The starting design is a 121-residue nanobody set against a mostly helical surface of an ANTAR domain-containing protein from Streptomyces.

Target: MDRTVTTHGERQEWWKLTVELSGPDAAAGRELAELRAENEKLRRTAAGRMVIERALGMVSALVPCTGRRARTLLVDVAQHCDVSLRVVAAALVAGGEGEALPDGMRHELSRALRRFHATERH

Starting binder: EVQLVESGGGLVQPGGSLTLSCAASGFTSSNGNDAWYRQAPGKKRELVAGIYLFGIITYMDSVKGRFTISRDNAKNSVYLQMNSLRAEDTAVYYCARIELFGGFIYSKLHWGQGTLVTVSS

Folding the sequences together gives this model.
Amino acid sequence: MDRTVTTHGERQEWWKLTVELSGPDAAAGRELAELRAENEKLRRTAAGRMVIERALGMVSALVPCTGRRARTLLVDVAQHCDVSLRVVAAALVAGGEGEALPDGMRHELSRALRRFHATERH
Amino acid sequence: EVQLVESGGGLVQPGGSLTLSCAASGFTSSNGNDAWYRQAPGKKRELVAGIYLFGIITYMDSVKGRFTISRDNAKNSVYLQMNSLRAEDTAVYYCARIELFGGFIYSKLHWGQGTLVTVSS
């Protein structure tokens, strides 16, 4: 670690200070880093579930139906767009907040809705 | 507090035209999910046309090419242009709005009181 600075004529035992800083402070620093990494992973997982739930709410407003049918529609769009469900959900949520939906995804959503209505009778 | 008010219904001859209007008020945000439904006596209420988020528009098969749904966001209003009217189009027409809230997770369906369209000779 390059925290040691020699600004004085006498040679200090800076390696002892470095060792002390690398001892219990380094162990605490590694534990903090691990906790932060774990927290970020948990936050990413929760954000991914939340964006999907928000997209399901939007789709349920397009087709008054159960949540299971709304999820099937989202999966249909994801498959036809060749992207993950989270990518579709994020785009729909962003579109509901005022951003433009990618043209290809808008097209596939319209097609999925038509397929959905075709199966309502049976 | 929230309100949907339909207007423009009336008596018209077969082949005639009418424009229905739906004025929305009291909503905190427009989610862009509006529809026209109709109900003839003794029949179930059915979706006629919908105008949704992302510019998606749907029509029931029997009205395609004759009816046009549109929205004017500045006036918070939704319209149904009905052309080439037939006797079977006789019904009470209802405006509906699906309000989304709670980050889109929750929804509520709102109805207007309806406007009567009669198509007869």

Numbering is sequential along each chain, not an antibody scheme. All structures and binding changes here are computed, not measured in the lab.

In the binder's CDR2 loop, Y52, F54 and I56 cover a hydrophobic patch that includes target M58, L62, L92, L109 and L113. CDR3 lies alongside, around target R54, M58 and A61. Each candidate changes binder residues in the baseline, the best design so far.

## Candidate 1

In L53Y/G55S/F104L, the original L53 grazes target M58 and L62, G55 makes a backbone hydrogen bond to target R106, and F104 rests against target R54, M58, V93, G96 and E97. The variant is expected to bind much more weakly than the baseline. No reliable pose emerges, so contacts cannot explain why.

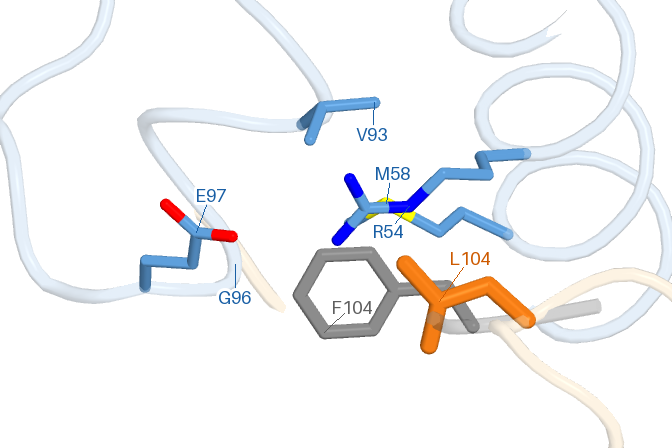
F104L near target R54, M58 and V93, with the old side chain gray, the new one orange and target residues blue. Each close-up shows one of several predicted models, with close polar atoms joined by dashes; some don't hold up in repeat predictions, and the text doesn't count them.

## Candidate 2

Y52I/F104S/I105D replaces F104 again, along with Y52, which touches target L62, and I105, which touches target R54. This binder is predicted to hold the target more loosely. Its placement is uncertain, leaving no evidence that the aspartate pairs with target R54.

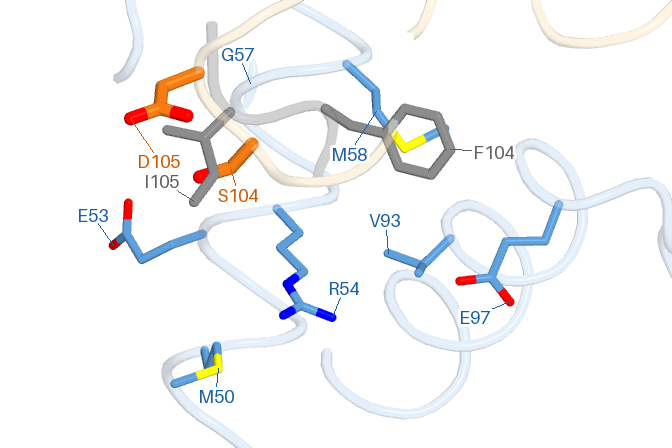
F104S/I105D near target E53, R54 and M58.

## Candidate 3

L100T/G103L alters L100, which leans on target M58 and A61, and G103, whose backbone bonds to target R54. In the predictions, the pair appears to compromise binding. No dependable pose results; lost hydrophobic surface or loop flexibility could be responsible.

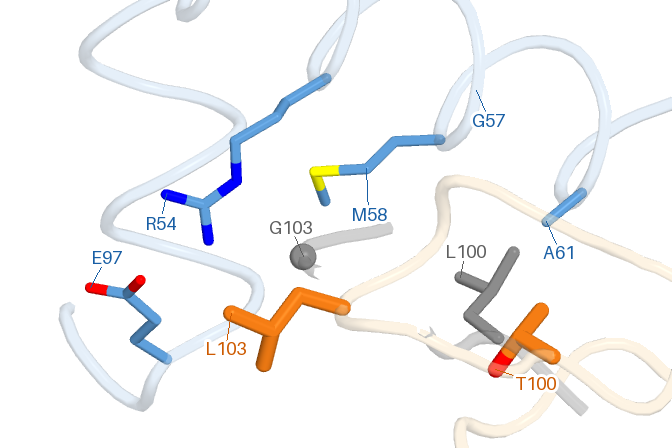
L100T/G103L near target R54, M58 and A61.

## Candidate 4

Consider I98F/G103Y, which puts rings at I98, against target A61, and G103, beside target R54. Predicted affinity is lowered. Crowding is conceivable, but the pose is too uncertain to tell.

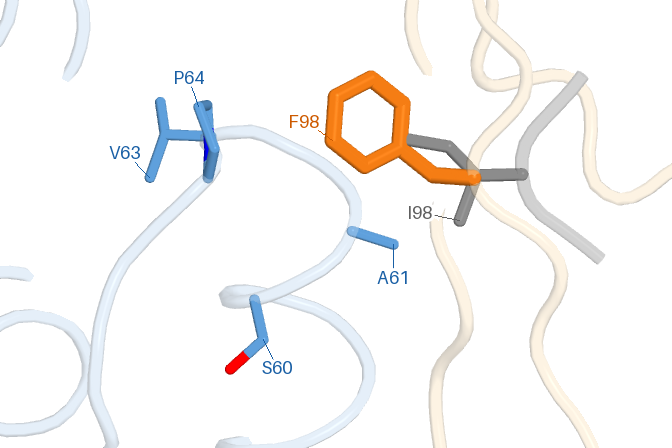
I98F near target S60, A61 and V63.

## Candidate 5

I98M/F104T/I105Y changes three CDR3 residues, the first touching target A61 and the others sharing target R54. The computed effect on binding is a large reduction. Without a settled pose, the cause stays open.

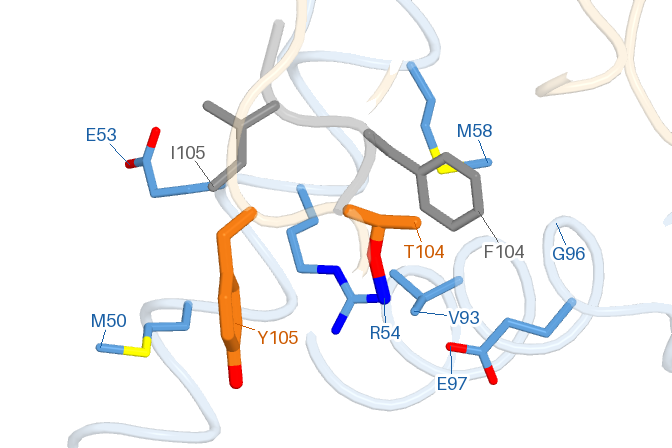
F104T/I105Y near target M50, R54 and M58.

## Candidate 6

Y52L/I56S replaces Y52, against target L62, and I56, against target L109 and L113. The variant is expected to bind far more weakly. Its pose is unresolved, though a small polar serine plausibly suits those leucines poorly.

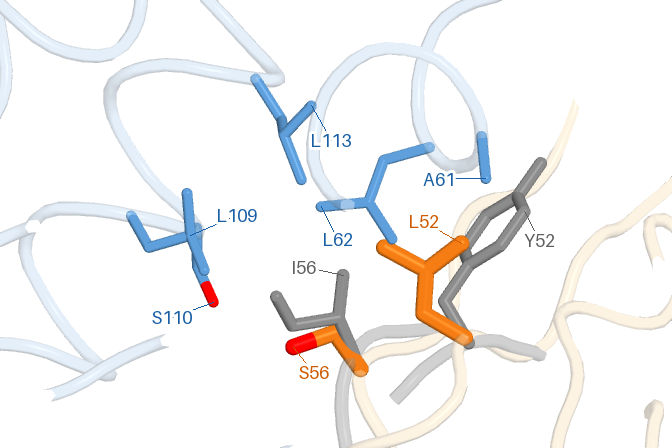
Y52L/I56S laid onto the baseline's pose, near target L62, L109 and L113.

## Candidate 7

L53R/G55N/F104L revisits the light contact with target M58 and L62, the backbone bond to target R106, and the ring beside target R54 and V93. This binder is predicted to hold much more loosely. No trustworthy contacts are available to explain it, and the starting design remains the baseline.

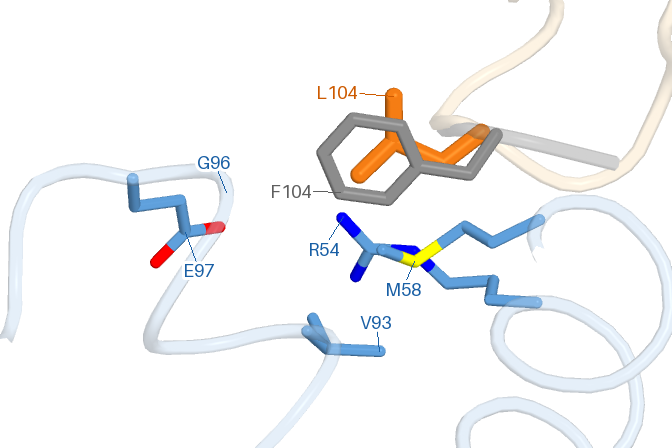
F104L near target R54, V93 and E97.

## Candidate 8

Y52L/F54W/G103Y changes the residues beside target L62 and R54, and enlarges F54 in its pocket of target M58, L92, G95, L101 and L109. As modelled, the combination appears roughly neutral, and it is not kept.

W54 reaches target L62 and hydrogen-bonds to the backbone of target L92, while Y103 retains the bond to target R54. L52 makes only glancing contact and L100 leaves target A61, so gains and losses may cancel.

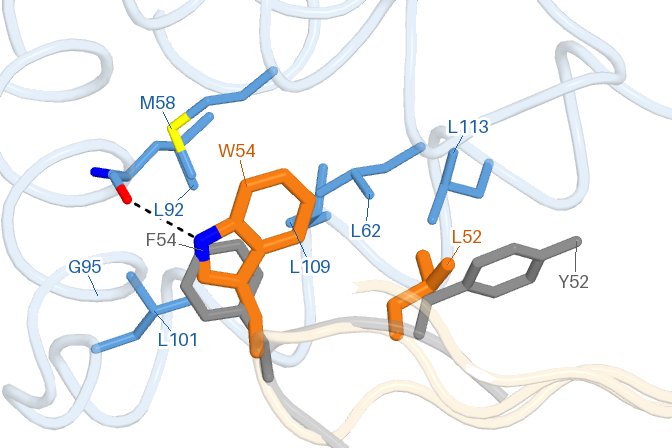
Y52L/F54W near target M58, L62 and L92.

## Candidate 9

Consider F54W/F104G, which enlarges the same pocket residue and removes the ring lying against target R54, M58 and V93. Predicted affinity is raised, and this becomes the baseline.

The pose shifts: G103 and I105 lose their hold on target R54, while N33 and I98 meet target L62. W54 again bonds to the backbone of target L92. Tryptophan probably suits the pocket because it adds a hydrogen-bond donor to a broad hydrophobic face, but neither change is tested alone.

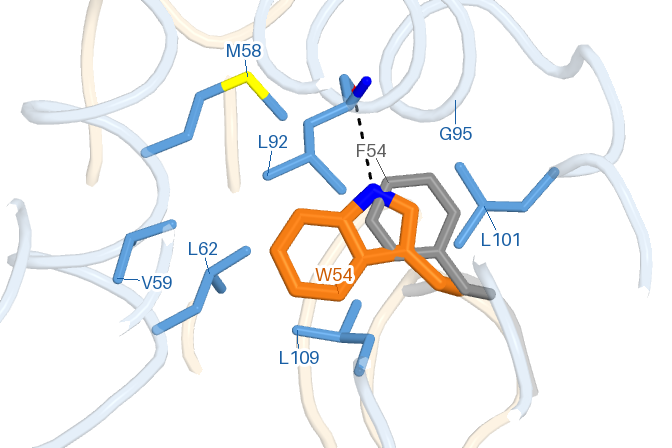
F54W among target M58, L62, L92 and L101.

## Candidate 10

In N31R/I56T, the original N31 skims target G96, and I56 contacts target R106, L109, S110 and L113. The computed effect on binding is a reduction.

R31 makes only faint contact, and T56 keeps just target S110 and L113. Y52 trades its hydrogen bond to target H117 for one to the backbone of target V59. Threonine may be too polar for this patch.

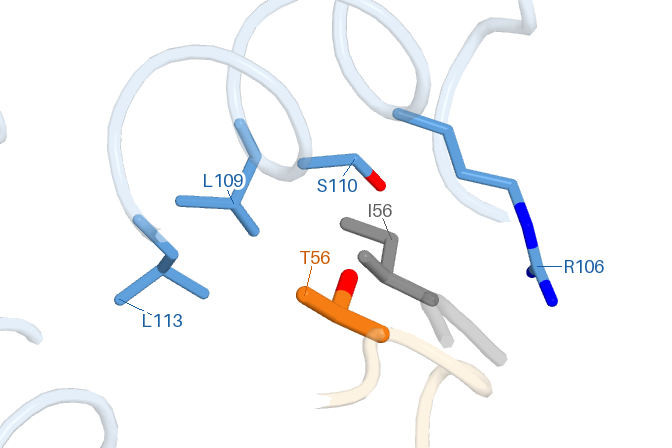
I56T near target L109, S110 and L113.

## Candidate 11

I56V/I105L trims I56, on that same target helix, and reshapes I105, which now scarcely reaches target R54. The variant is expected to bind much more strongly, and both changes carry forward.

V56 sits against target S110, while L105 spreads across target M50, E53 and R54. L47 and Y52 pick up target V63 and V59, respectively. Leucine's branching may fit better, and valine may let CDR2 settle, though their contributions cannot be separated.

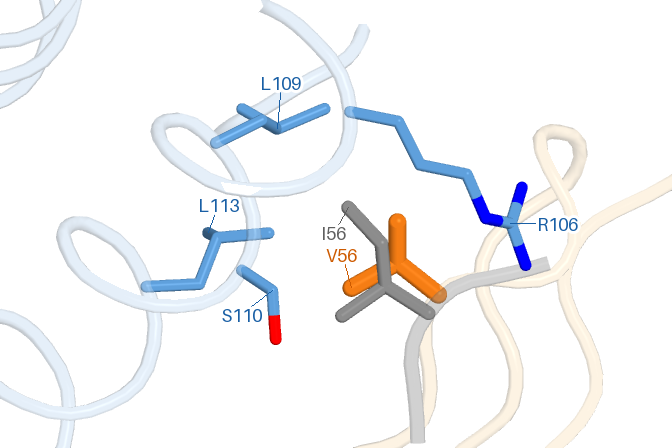
I56V near target R106, S110 and L113.

## Candidate 12

N31R/V56T/L105T changes N31, which has no stable partner, V56 beside target S110, and L105 across target M50, E53 and R54. This binder is predicted to hold far more loosely.

T105 only brushes target R54 and, although T56 adds target L113, W54 loses its bond to target L92. Threonine is probably too short to replace the leucine.

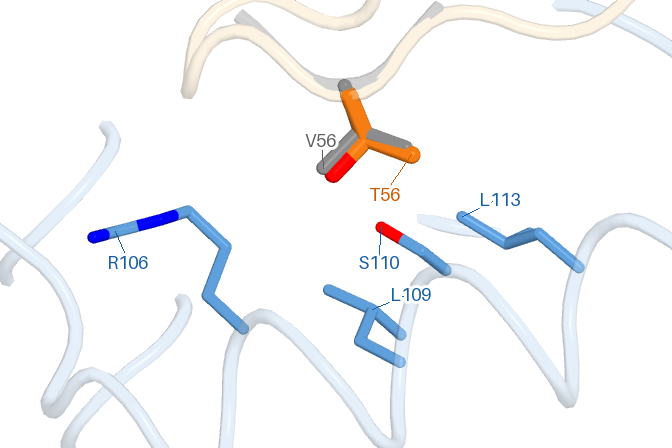
V56T near target L109, S110 and L113.

## Candidate 13

N31R/T58V/L109E alters T58, against target H117, and binder N31 and L109, neither in lasting contact. In the predictions, the set appears to boost binding, and it becomes the baseline.

V58 spans target L113, R114 and H117, whereas R31 only skims the surface and E109 stays unengaged. Replacing a hydroxyl with a methyl at 58 plausibly improves packing, but no change is isolated.

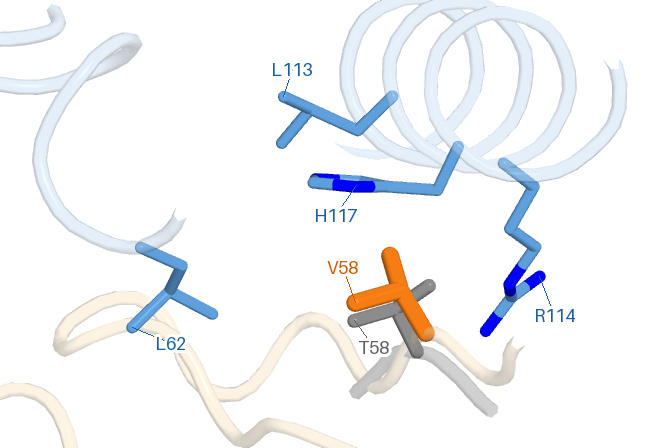
T58V near target L113, R114 and H117.

## Candidate 14

Consider V56T/K108I, where V56 now touches target L109, S110 and L113, and K108 has no regular partner. Predicted affinity is lowered.

T56 hydrogen-bonds to target S110 but leaves target L109, and W54 again loses its bond to target L92. I108 remains uninvolved. New hydrogen bonds, including ones from R31 and Y52, seemingly fail to repay the disturbed packing.

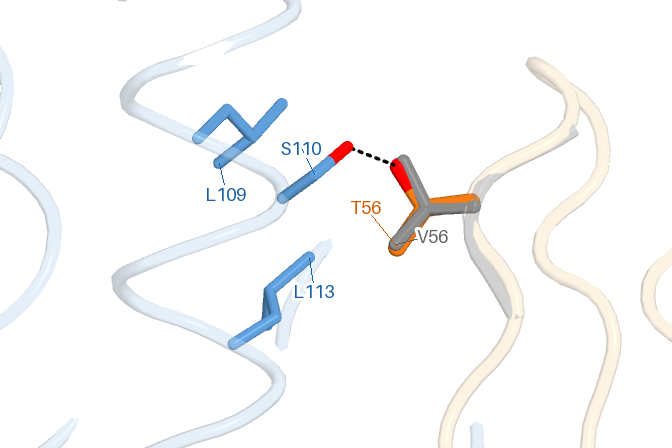
V56T beside target L109, S110 and L113.

## Candidate 15

G50Y/L105Y puts tyrosines at G50, which grazes target L62, and L105, which covers target M50, E53 and R54. The computed effect on binding is a reduction.

Y50 touches target P64 and bonds to the backbone of target L62, but framework Y37 and L47 lose their contacts with target L62 and V63. Y105 keeps only target R54. The rings may displace better-fitting interactions.

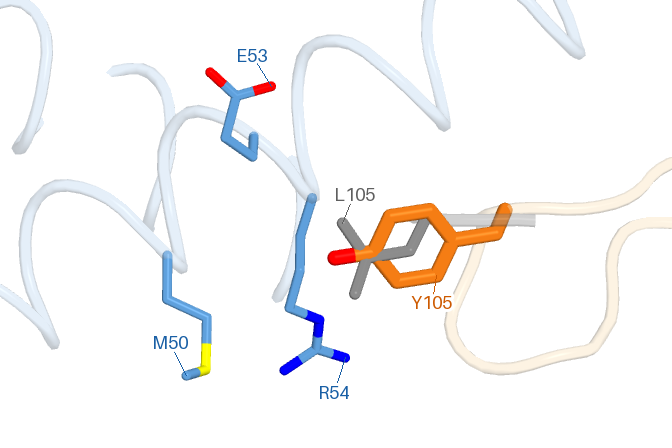
L105Y near target M50, E53 and R54.

## Candidate 16

Y52H/I57L replaces Y52, which contacts target V59, L62 and L113 and hydrogen-bonds to target H117, and I57, whose backbone bonds to target R114. The variant is expected to bind much more weakly.

Both bonds disappear: H52 touches target V63 and L113, and L57 merely brushes target S110. Histidine probably lacks the reach needed here, though the neighboring change may also matter.

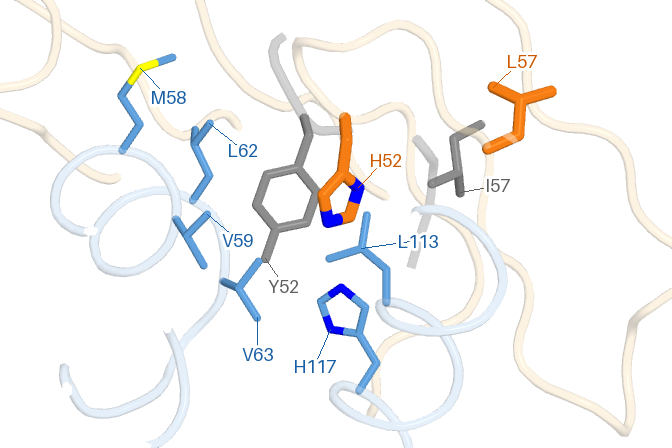
Y52H/I57L near target V59, L62, L113 and H117.

## The resulting design

The best design is candidate 13, carrying N31R/F54W/I56V/T58V/F104G/I105L/L109E. It is predicted to bind far better than the start, with a confidently modelled interface.

Final binder: EVQLVESGGGLVQPGGSLTLSCAASGFTSSRGNDAWYRQAPGKKRELVAGIYLWGVIVYMDSVKGRFTISRDNAKNSVYLQMNSLRAEDTAVYYCARIELFGGGLYSKEHWGQGTLVTVSS

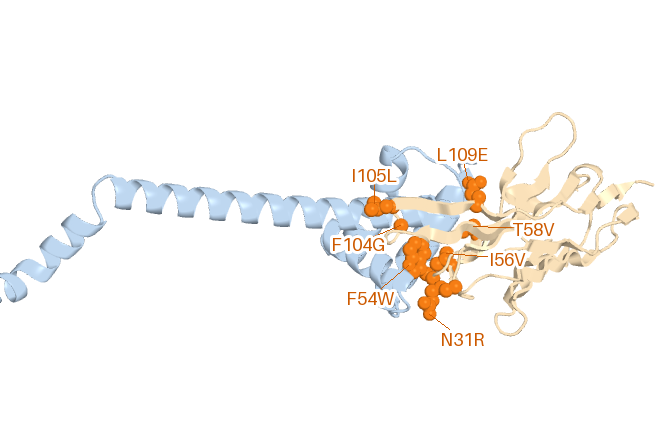
The final complex, with the target pale blue, the binder pale orange and side chains that differ from the start as orange spheres.

Because changes always come in groups, preferences at single positions are inferences. The predictions favor a hydrophobic CDR2 with well-placed hydrogen bonds: tryptophan at 54 to fill the pocket and bond to target L92, tyrosine at 52 to reach target H117, and valines at 56 and 58 along the helix bearing target L113. In CDR3, they favor leucine at 105 against target M50, E53 and R54; with W54 present, 104 needs no ring. Framework Y37 and L47 add support, as do backbone bonds from I57 and G102.

They disfavor designs with serine or threonine at 56, histidine at 52, tyrosine at 50, or aspartate, threonine or tyrosine at 105. On this surface, they favor keeping a close nonpolar fit over adding hydrogen bonds at its expense.